Target, an ABC-three component systems C-terminal domain-containing protein from Pseudomonadota: MSISQVRYQDGASHDGDNNFYTLSSLEATIDQVKKSSLGHDELISIMEDLAEYLDDYPGREIIGLEGKLLRGDRSDLVERATRLKNKFARKVAKDQMSLVEQTVYIQILSAICSSWHQCIYPAIMSGQGKIEIDRLVNIEIIQPVHKAIVRYDSLITTELVSGMLYFLTGLCHVSWGIKC

Starting design, a 93-residue minibinder: SEKEGRRAFDKNLEGLKKAKTKKEIEKYVKKIIRVIAKNPSQFYEFLLDVNRAFLLGEISLKAFKMFLKYIRMYYDAITKYGLTNEEFFPILD

Predicted starting complex, target first:
Amino acid sequence: MSISQVRYQDGASHDGDNNFYTLSSLEATIDQVKKSSLGHDELISIMEDLAEYLDDYPGREIIGLEGKLLRGDRSDLVERATRLKNKFARKVAKDQMSLVEQTVYIQILSAICSSWHQCIYPAIMSGQGKIEIDRLVNIEIIQPVHKAIVRYDSLITTELVSGMLYFLTGLCHVSWGIKC
Amino acid sequence: SEKEGRRAFDKNLEGLKKAKTKKEIEKYVKKIIRVIAKNPSQFYEFLLDVNRAFLLGEISLKAFKMFLKYIRMYYDAITKYGLTNEEFFPILD
Repeated sequence: MSISQVRYQDGASHDGDNNFYTLSSLEATIDQVKKSSLGHDELISIMEDLAEYLDDYPGREIIGLEGKLLRGDRSDLVERATRLKNKFARKVAKDQMSLVEQTVYIQILSAICSSWHQCIYPAIMSGQGKIEIDRLVNIEIIQPVHKAIVRYDSLITTELVSGMLYFLTGLCHVSWGIKC
Repeated sequence: SEKEGRRAFDKNLEGLKKAKTKKEIEKYVKKIIRVIAKNPSQFYEFLLDVNRAFLLGEISLKAFKMFLKYIRMYYDAITKYGLTNEEFFPILD
């Protein structure tokens, strides 16, 4: 897989309301998964896609969620981010996750990572302030992802989506700072 | 038997959870691939367990990526190139 599969989605645009993981692309993936038609190759490919978005750069130390936020000058988020990341972890630990559910979560994590790199990270690099970054995270990631995933499970909250974002912050290239 | 496959898989997944070096990670990943190859009826079951271990933070991203590298290598070997397990396992080593 490559990021190009995500970017090839029909009907997608790259403005603020239509990130690389468009609503239609995520919804189509969820619909495909709900049909329970995934073969071995498709499941491996989905997992490979997530791992690609989570790739470590050689020589970098993974410093965890708190470290990433502090490096990005976001100490204001540490308590809430930790709580929400743990909420996601507890949901994963509590549920006996089906193939369908695991695949949906993998796709959501991939969509969040893609939207971050396309929409949020450029805003951080352009020097936009905390209030604007928080607004962009809400309108470009939290709200669209939540809207799509309620097609699968209407009980999933925006807090869980935020928890998934903070899980990714601790493990991958979701960077909150110019020098990260 | 499926019970024997499950026990072998669980043992090596526990090893992978504790592995700290690239060499240790690779050792347990390769052992897990062998268990999966010998127990094809449990392929989905074991793949999901590795994924769940990653989502729970029980294995590192490095371990998860190495597993994906080798499971892709195995799957392509049997489906694209028609290798038997006997032909694949020497390549894995």

The target site is mostly helical, with a hydrophobic stretch (L43, I44, M47, L54), nearby acids (D41, E48, D55, D56) and a largely nonpolar patch around V92 and I106. The binder meets it with helices 3 and 4. All structures and binding outcomes here are computed, and none comes from an assay. Each mutant is made from, and compared with, the working design, meaning the best binder so far.

## Mutant Y44N

What happens when asparagine replaces this helix 3 tyrosine?

Prediction: Y44N comes out ahead and becomes the working design. Tyrosine lies against the target's H40, L43 and L99. Asparagine gives up L99 but still touches L43 and hydrogen-bonds to H40 and the L38 backbone, suggesting that a small polar group suffices here.

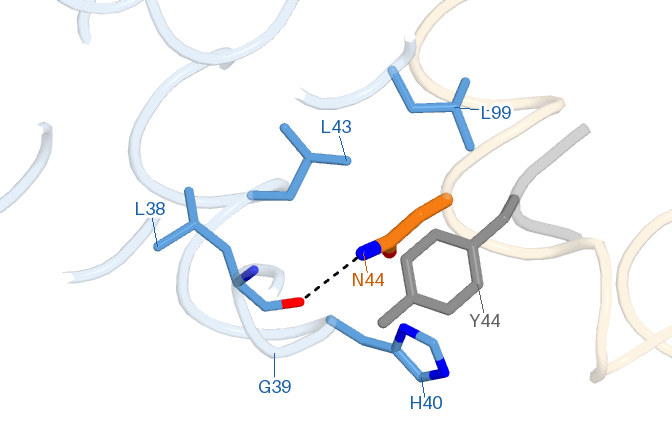
Y44N near target L38, H40, L43 and L99, with the old side chain gray, the new one orange and target residues blue. The close-ups each come from a single predicted structure, whose polar contacts are dashed; a bond that most other predictions lack is treated as absent in the text.

## Mutant R52W, L61F

What does a new aromatic ring on each contacting helix do?

Prediction: R52W with L61F is a predicted gain, and both are kept. Arginine hydrogen-bonds to the target backbone at V92 and A93, whereas tryptophan nestles among V92, M97, Q102, Y105 and I106. Phenylalanine adds target A51 and L54 to leucine's contact with D55. Either ring may help by covering nonpolar surface.

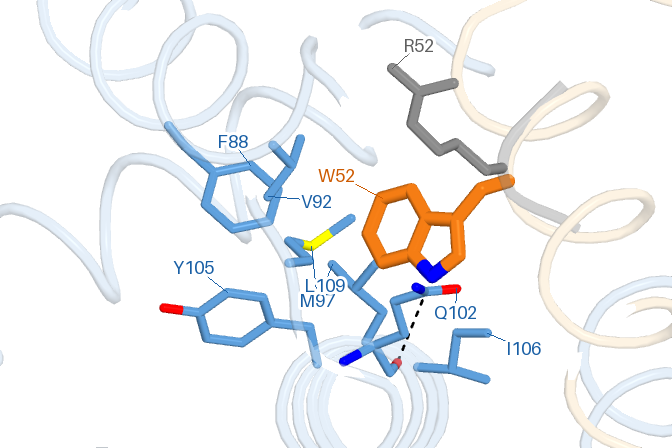
R52W with target V92, M97, Q102, Y105 and I106.

## Mutant F43L, F67L, R72F

What if two phenylalanines shrink and helix 4's R72 turns aromatic?

Prediction: F43L, F67L and R72F come out far behind, and the binder shifts. Arginine's salt bridges to target D41 and E48 disappear, as does its hydrogen bond to S45. Binder L43 no longer reaches target I44, and binder L67 only grazes target M47. Any of these losses could contribute.

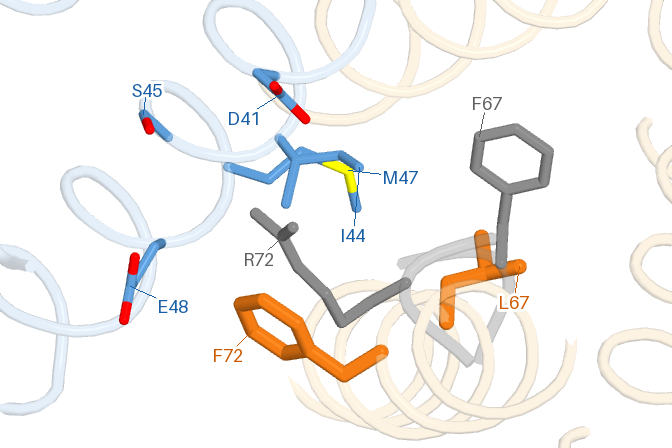
R72F and F67L with target D41, I44, S45, M47 and E48.

## Mutant N44Y, W52N, F89Y

How does restoring binder Y44 combine with W52N and F89Y?

Prediction: N44Y, W52N and F89Y bring a large predicted loss and a shifted pose. Tryptophan's broad contact dwindles to a hydrogen bond with target Q102, a plausible cause. However, binder Y44 also forfeits hydrogen bonds to target L38 and H40. Position 89, in helix 5, makes no lasting contact either way.

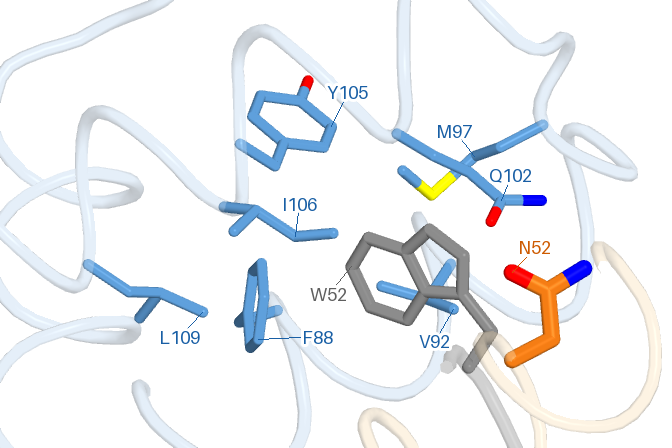
W52N with target V92, M97, Q102, Y105 and I106.

## Mutant E87Q

Does removing a charge from helix 5 matter?

Prediction: E87Q comes out about level and is not kept. Neither glutamate nor glutamine consistently touches the target, which probably explains why.

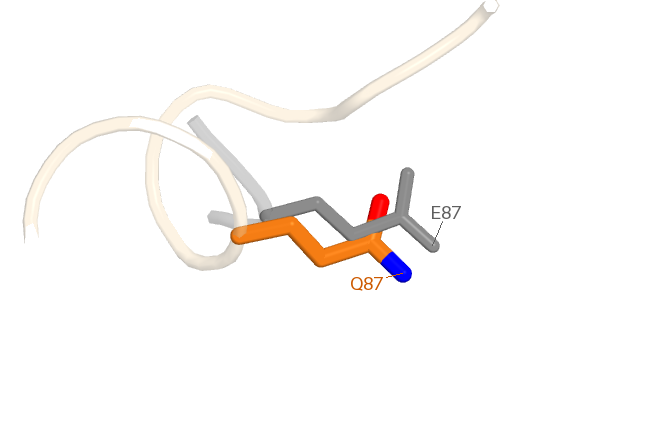
E87Q, with no target residue near enough to draw.

## Mutant F67Y

What does adding a hydroxyl to this helix 4 ring change?

Prediction: F67Y leaves the result essentially unchanged, so the working design stands. Phenylalanine rests on target M47, while tyrosine finds no stable partner. That particular contact appears dispensable.

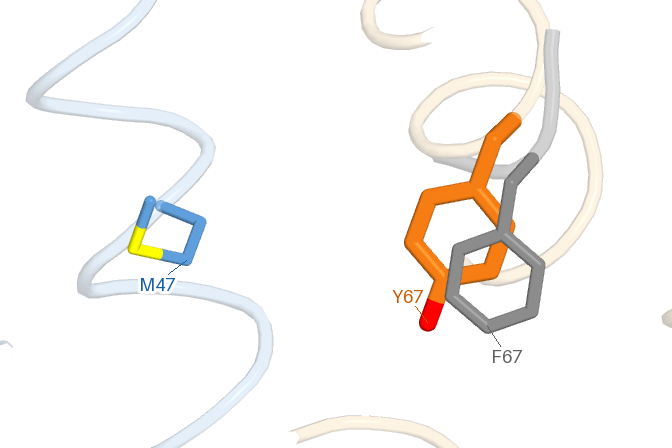
F67Y with target M47.

## Mutant W52L

How does leucine compare with helix 3's tryptophan?

Prediction: W52L falls far behind. Leucine retains target I106 but loses V92, M97, Q102 and Y105, along with a hydrogen bond to the Q102 backbone. This lone mutation suggests that the patch needs a broad ring as well as hydrophobicity.

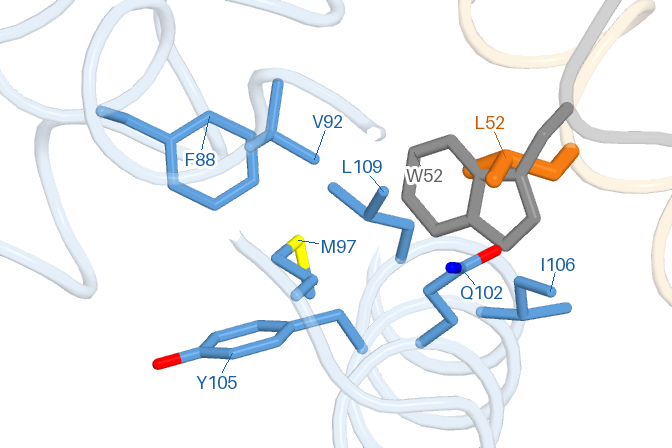
W52L with target V92, M97, Q102, Y105 and I106.

## Mutant W52M, K65Y

What about methionine at binder position 52, with tyrosine at 65 in helix 4?

Prediction: W52M with K65Y is a large predicted loss. The pair removes the tryptophan ring and a lysine that forms a salt bridge with target D55. The mutant cannot be placed reliably on the target, so its contacts are unknown.

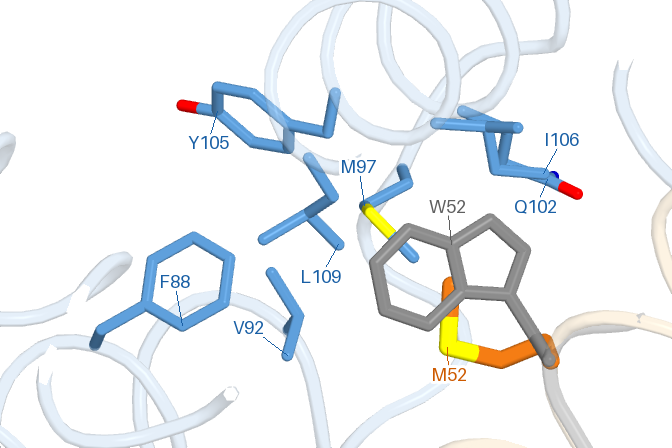
W52M, overlaid on the working design's pose, with target V92, M97, Y105 and I106.

## Mutant F43L, F61L, R72Q

What if binder R72 becomes glutamine and two rings become leucines?

Prediction: F43L, F61L and R72Q come out far behind. Glutamine is polar but uncharged, and the salt bridges to target D41 and E48 vanish. Binder L43 loses target I44, while binder L61 trades target A51 for D56. Lost charge pairing is a likely contributor, though it is not isolated.

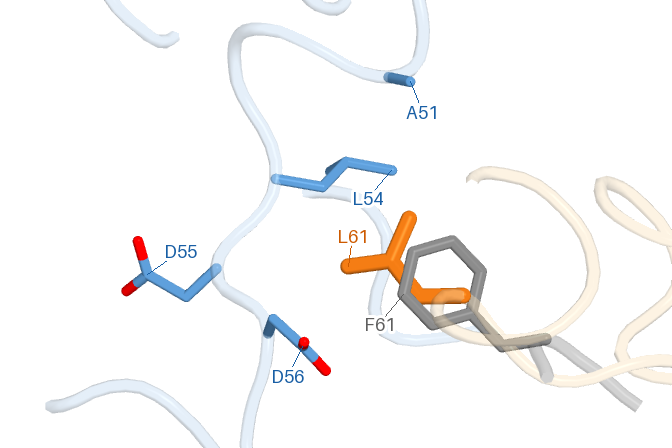
F61L with target A51, L54, D55 and D56.

## Mutant W52T, Y75H

How do smaller polar residues fare at binder positions 52 and 75?

Prediction: W52T with Y75H gives a large predicted loss. Threonine hydrogen-bonds to target Q102 but lacks tryptophan's nonpolar reach. In helix 4, histidine keeps tyrosine's contacts with target D41 and I44 but drops H40. Given the W52L result, losing tryptophan could be enough.

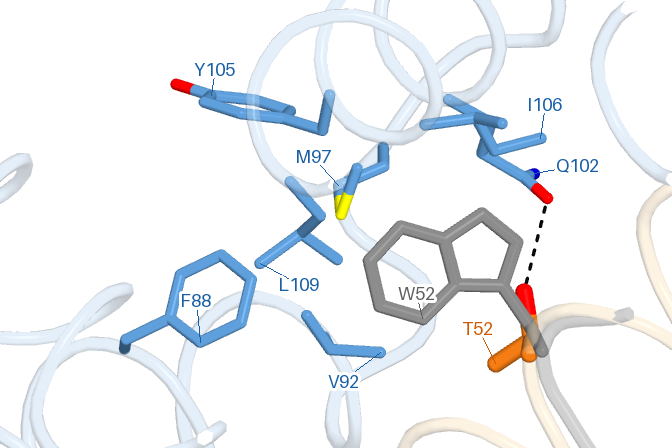
W52T with target V92, M97, Q102, Y105 and I106.

## Mutant E45I, L55F, L56F

What does more hydrophobic bulk along helix 3 do?

Prediction: E45I, L55F and L56F roughly tie with the working design and are not kept. Isoleucine touches target L99, as glutamate does. Binder F55 extends beyond target F167 to L50, I106, L109, L168 and H173, while binder F56 settles against target V92 and F167. The added contacts do not explain the level result.

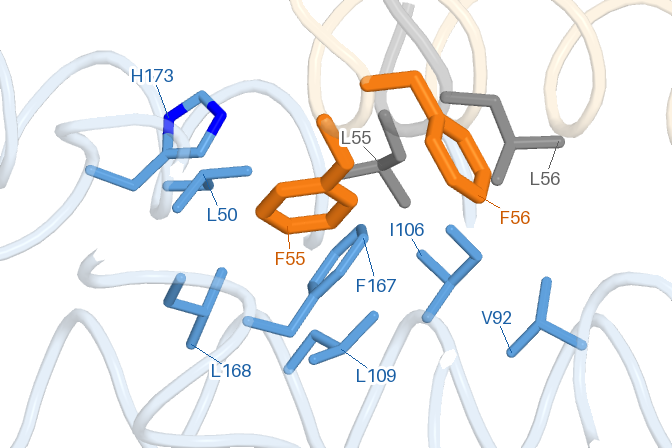
L55F and L56F with target L50, V92, I106, L109, F167 and H173.

## Mutant F54N, R72L

What if a helix 3 ring turns polar and binder R72 turns nonpolar?

Prediction: F54N with R72L lands far behind. The original phenylalanine leans on target L54, and the arginine pairs with target D41 and E48. The replacements seem chemically ill suited to those partners, but no dependable placement emerges to show their contacts.

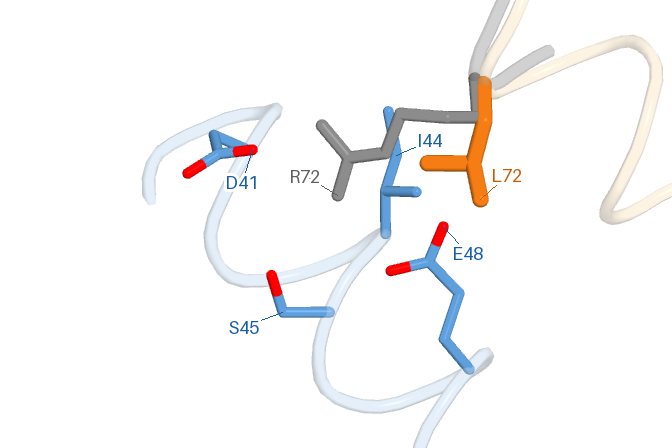
R72L, overlaid on the working design's pose, with target D41, I44, S45 and E48.

## Mutant F67Y, Y70D, P90K

What happens when F67Y is joined by new charges in helices 4 and 5?

Prediction: F67Y, Y70D and P90K come out ahead, and all are carried forward. Binder position 67 lets go of target M47, and positions 70 and 90 have no persistent contact before or after. Elsewhere, binder W52 gains target L109 and the binder's L55 backbone hydrogen-bonds to target H173. Both also occur with F67Y alone, which is level, so the contacts leave this gain unexplained.

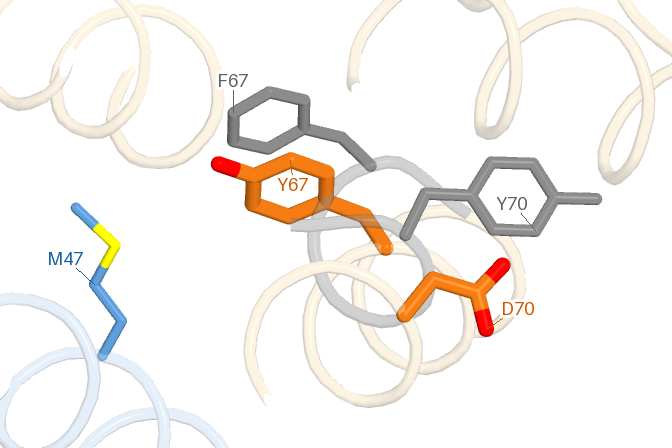
F67Y and Y70D with target M47.

## Mutant W52L, revisited

How does this leucine fare in the updated working design?

Prediction: W52L is again a large predicted loss. Tryptophan spans target V92, M97, Q102, Y105, I106 and L109, whereas leucine reaches only V92. Here tryptophan has no hydrogen bond to lose, which points to surface coverage as its main contribution.

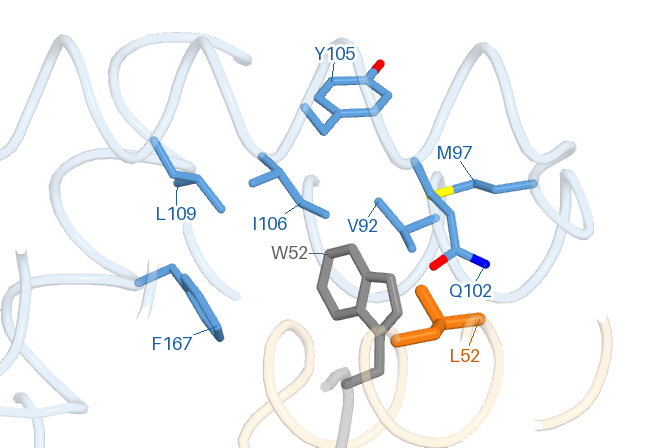
W52L with target V92, M97, Q102, Y105, I106 and L109.

## Mutant F43L, D49Q

What follows from swapping a ring and neutralizing an acid in helix 3?

Prediction: F43L with D49Q comes out behind. Leucine keeps target H40 but loses I44, and glutamine gives up aspartate's contact with target K94. Either change could be responsible.

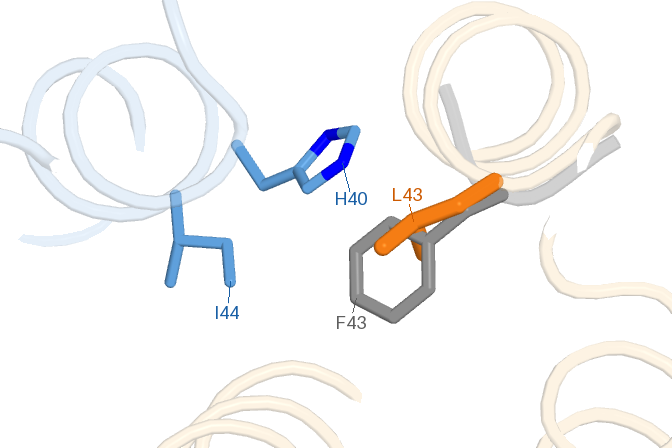
F43L with target H40 and I44.

## Mutant L55W, R72Y, Y75N

What does a second tryptophan in helix 3 do alongside two helix 4 mutations?

Prediction: L55W, R72Y and Y75N fall far behind, and the binder sits differently. Position 55 leaves target L50 and H173 for the patch that binder W52 occupies in the working design. Binder Y72 lacks arginine's salt bridges, and binder N75 loses target H40, D41 and I44. The new ring's extensive contacts apparently do not compensate.

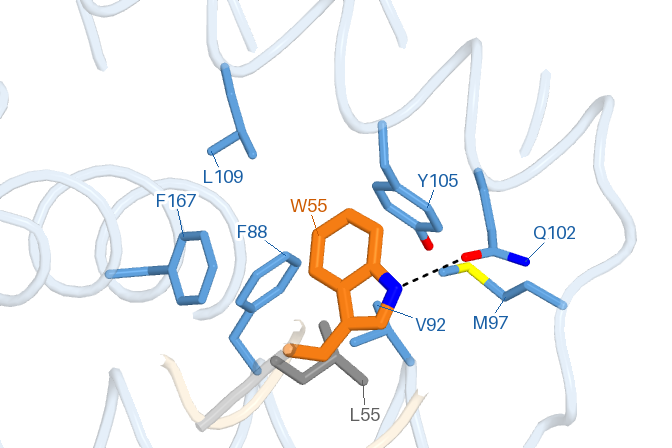
L55W, with the old binder overlaid on the new pose, near target F88, V92, M97, Y105 and F167.

## What the target wants

The best design carries Y44N, R52W, L61F, F67Y, Y70D and P90K. It comes out far ahead of the start in the prediction, with a confidently modelled interface.

Final sequence: SEKEGRRAFDKNLEGLKKAKTKKEIEKYVKKIIRVIAKNPSQFNEFLLDVNWAFLLGEISFKAFKMYLKDIRMYYDAITKYGLTNEEFFKILD

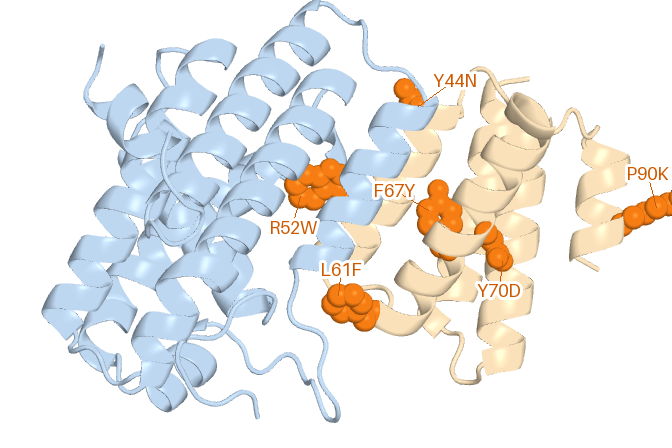
The final complex, with the target pale blue, the binder pale orange and side chains that differ from the start as orange spheres.

The predictions most clearly favor tryptophan at binder position 52, spread across the target patch around V92, M97, Y105 and I106. They also prefer a small hydrogen-bonding asparagine to tyrosine at binder position 44, beside target H40.

From combined mutations only, they appear to favor a positive arginine at binder position 72, facing target D41 and E48. Similar evidence supports the binder's aromatic F43 and Y75 against target H40 and I44, and its F54 and F61 against target L54.

The predictions disfavor shrinking binder W52, whether to a polar or a nonpolar residue, and every mutant that replaces binder R72 or F43 falls behind. Extra hydrophobic bulk at binder positions 45, 55 and 56 brings no predicted gain, so more contact alone is a poor guide to a better design.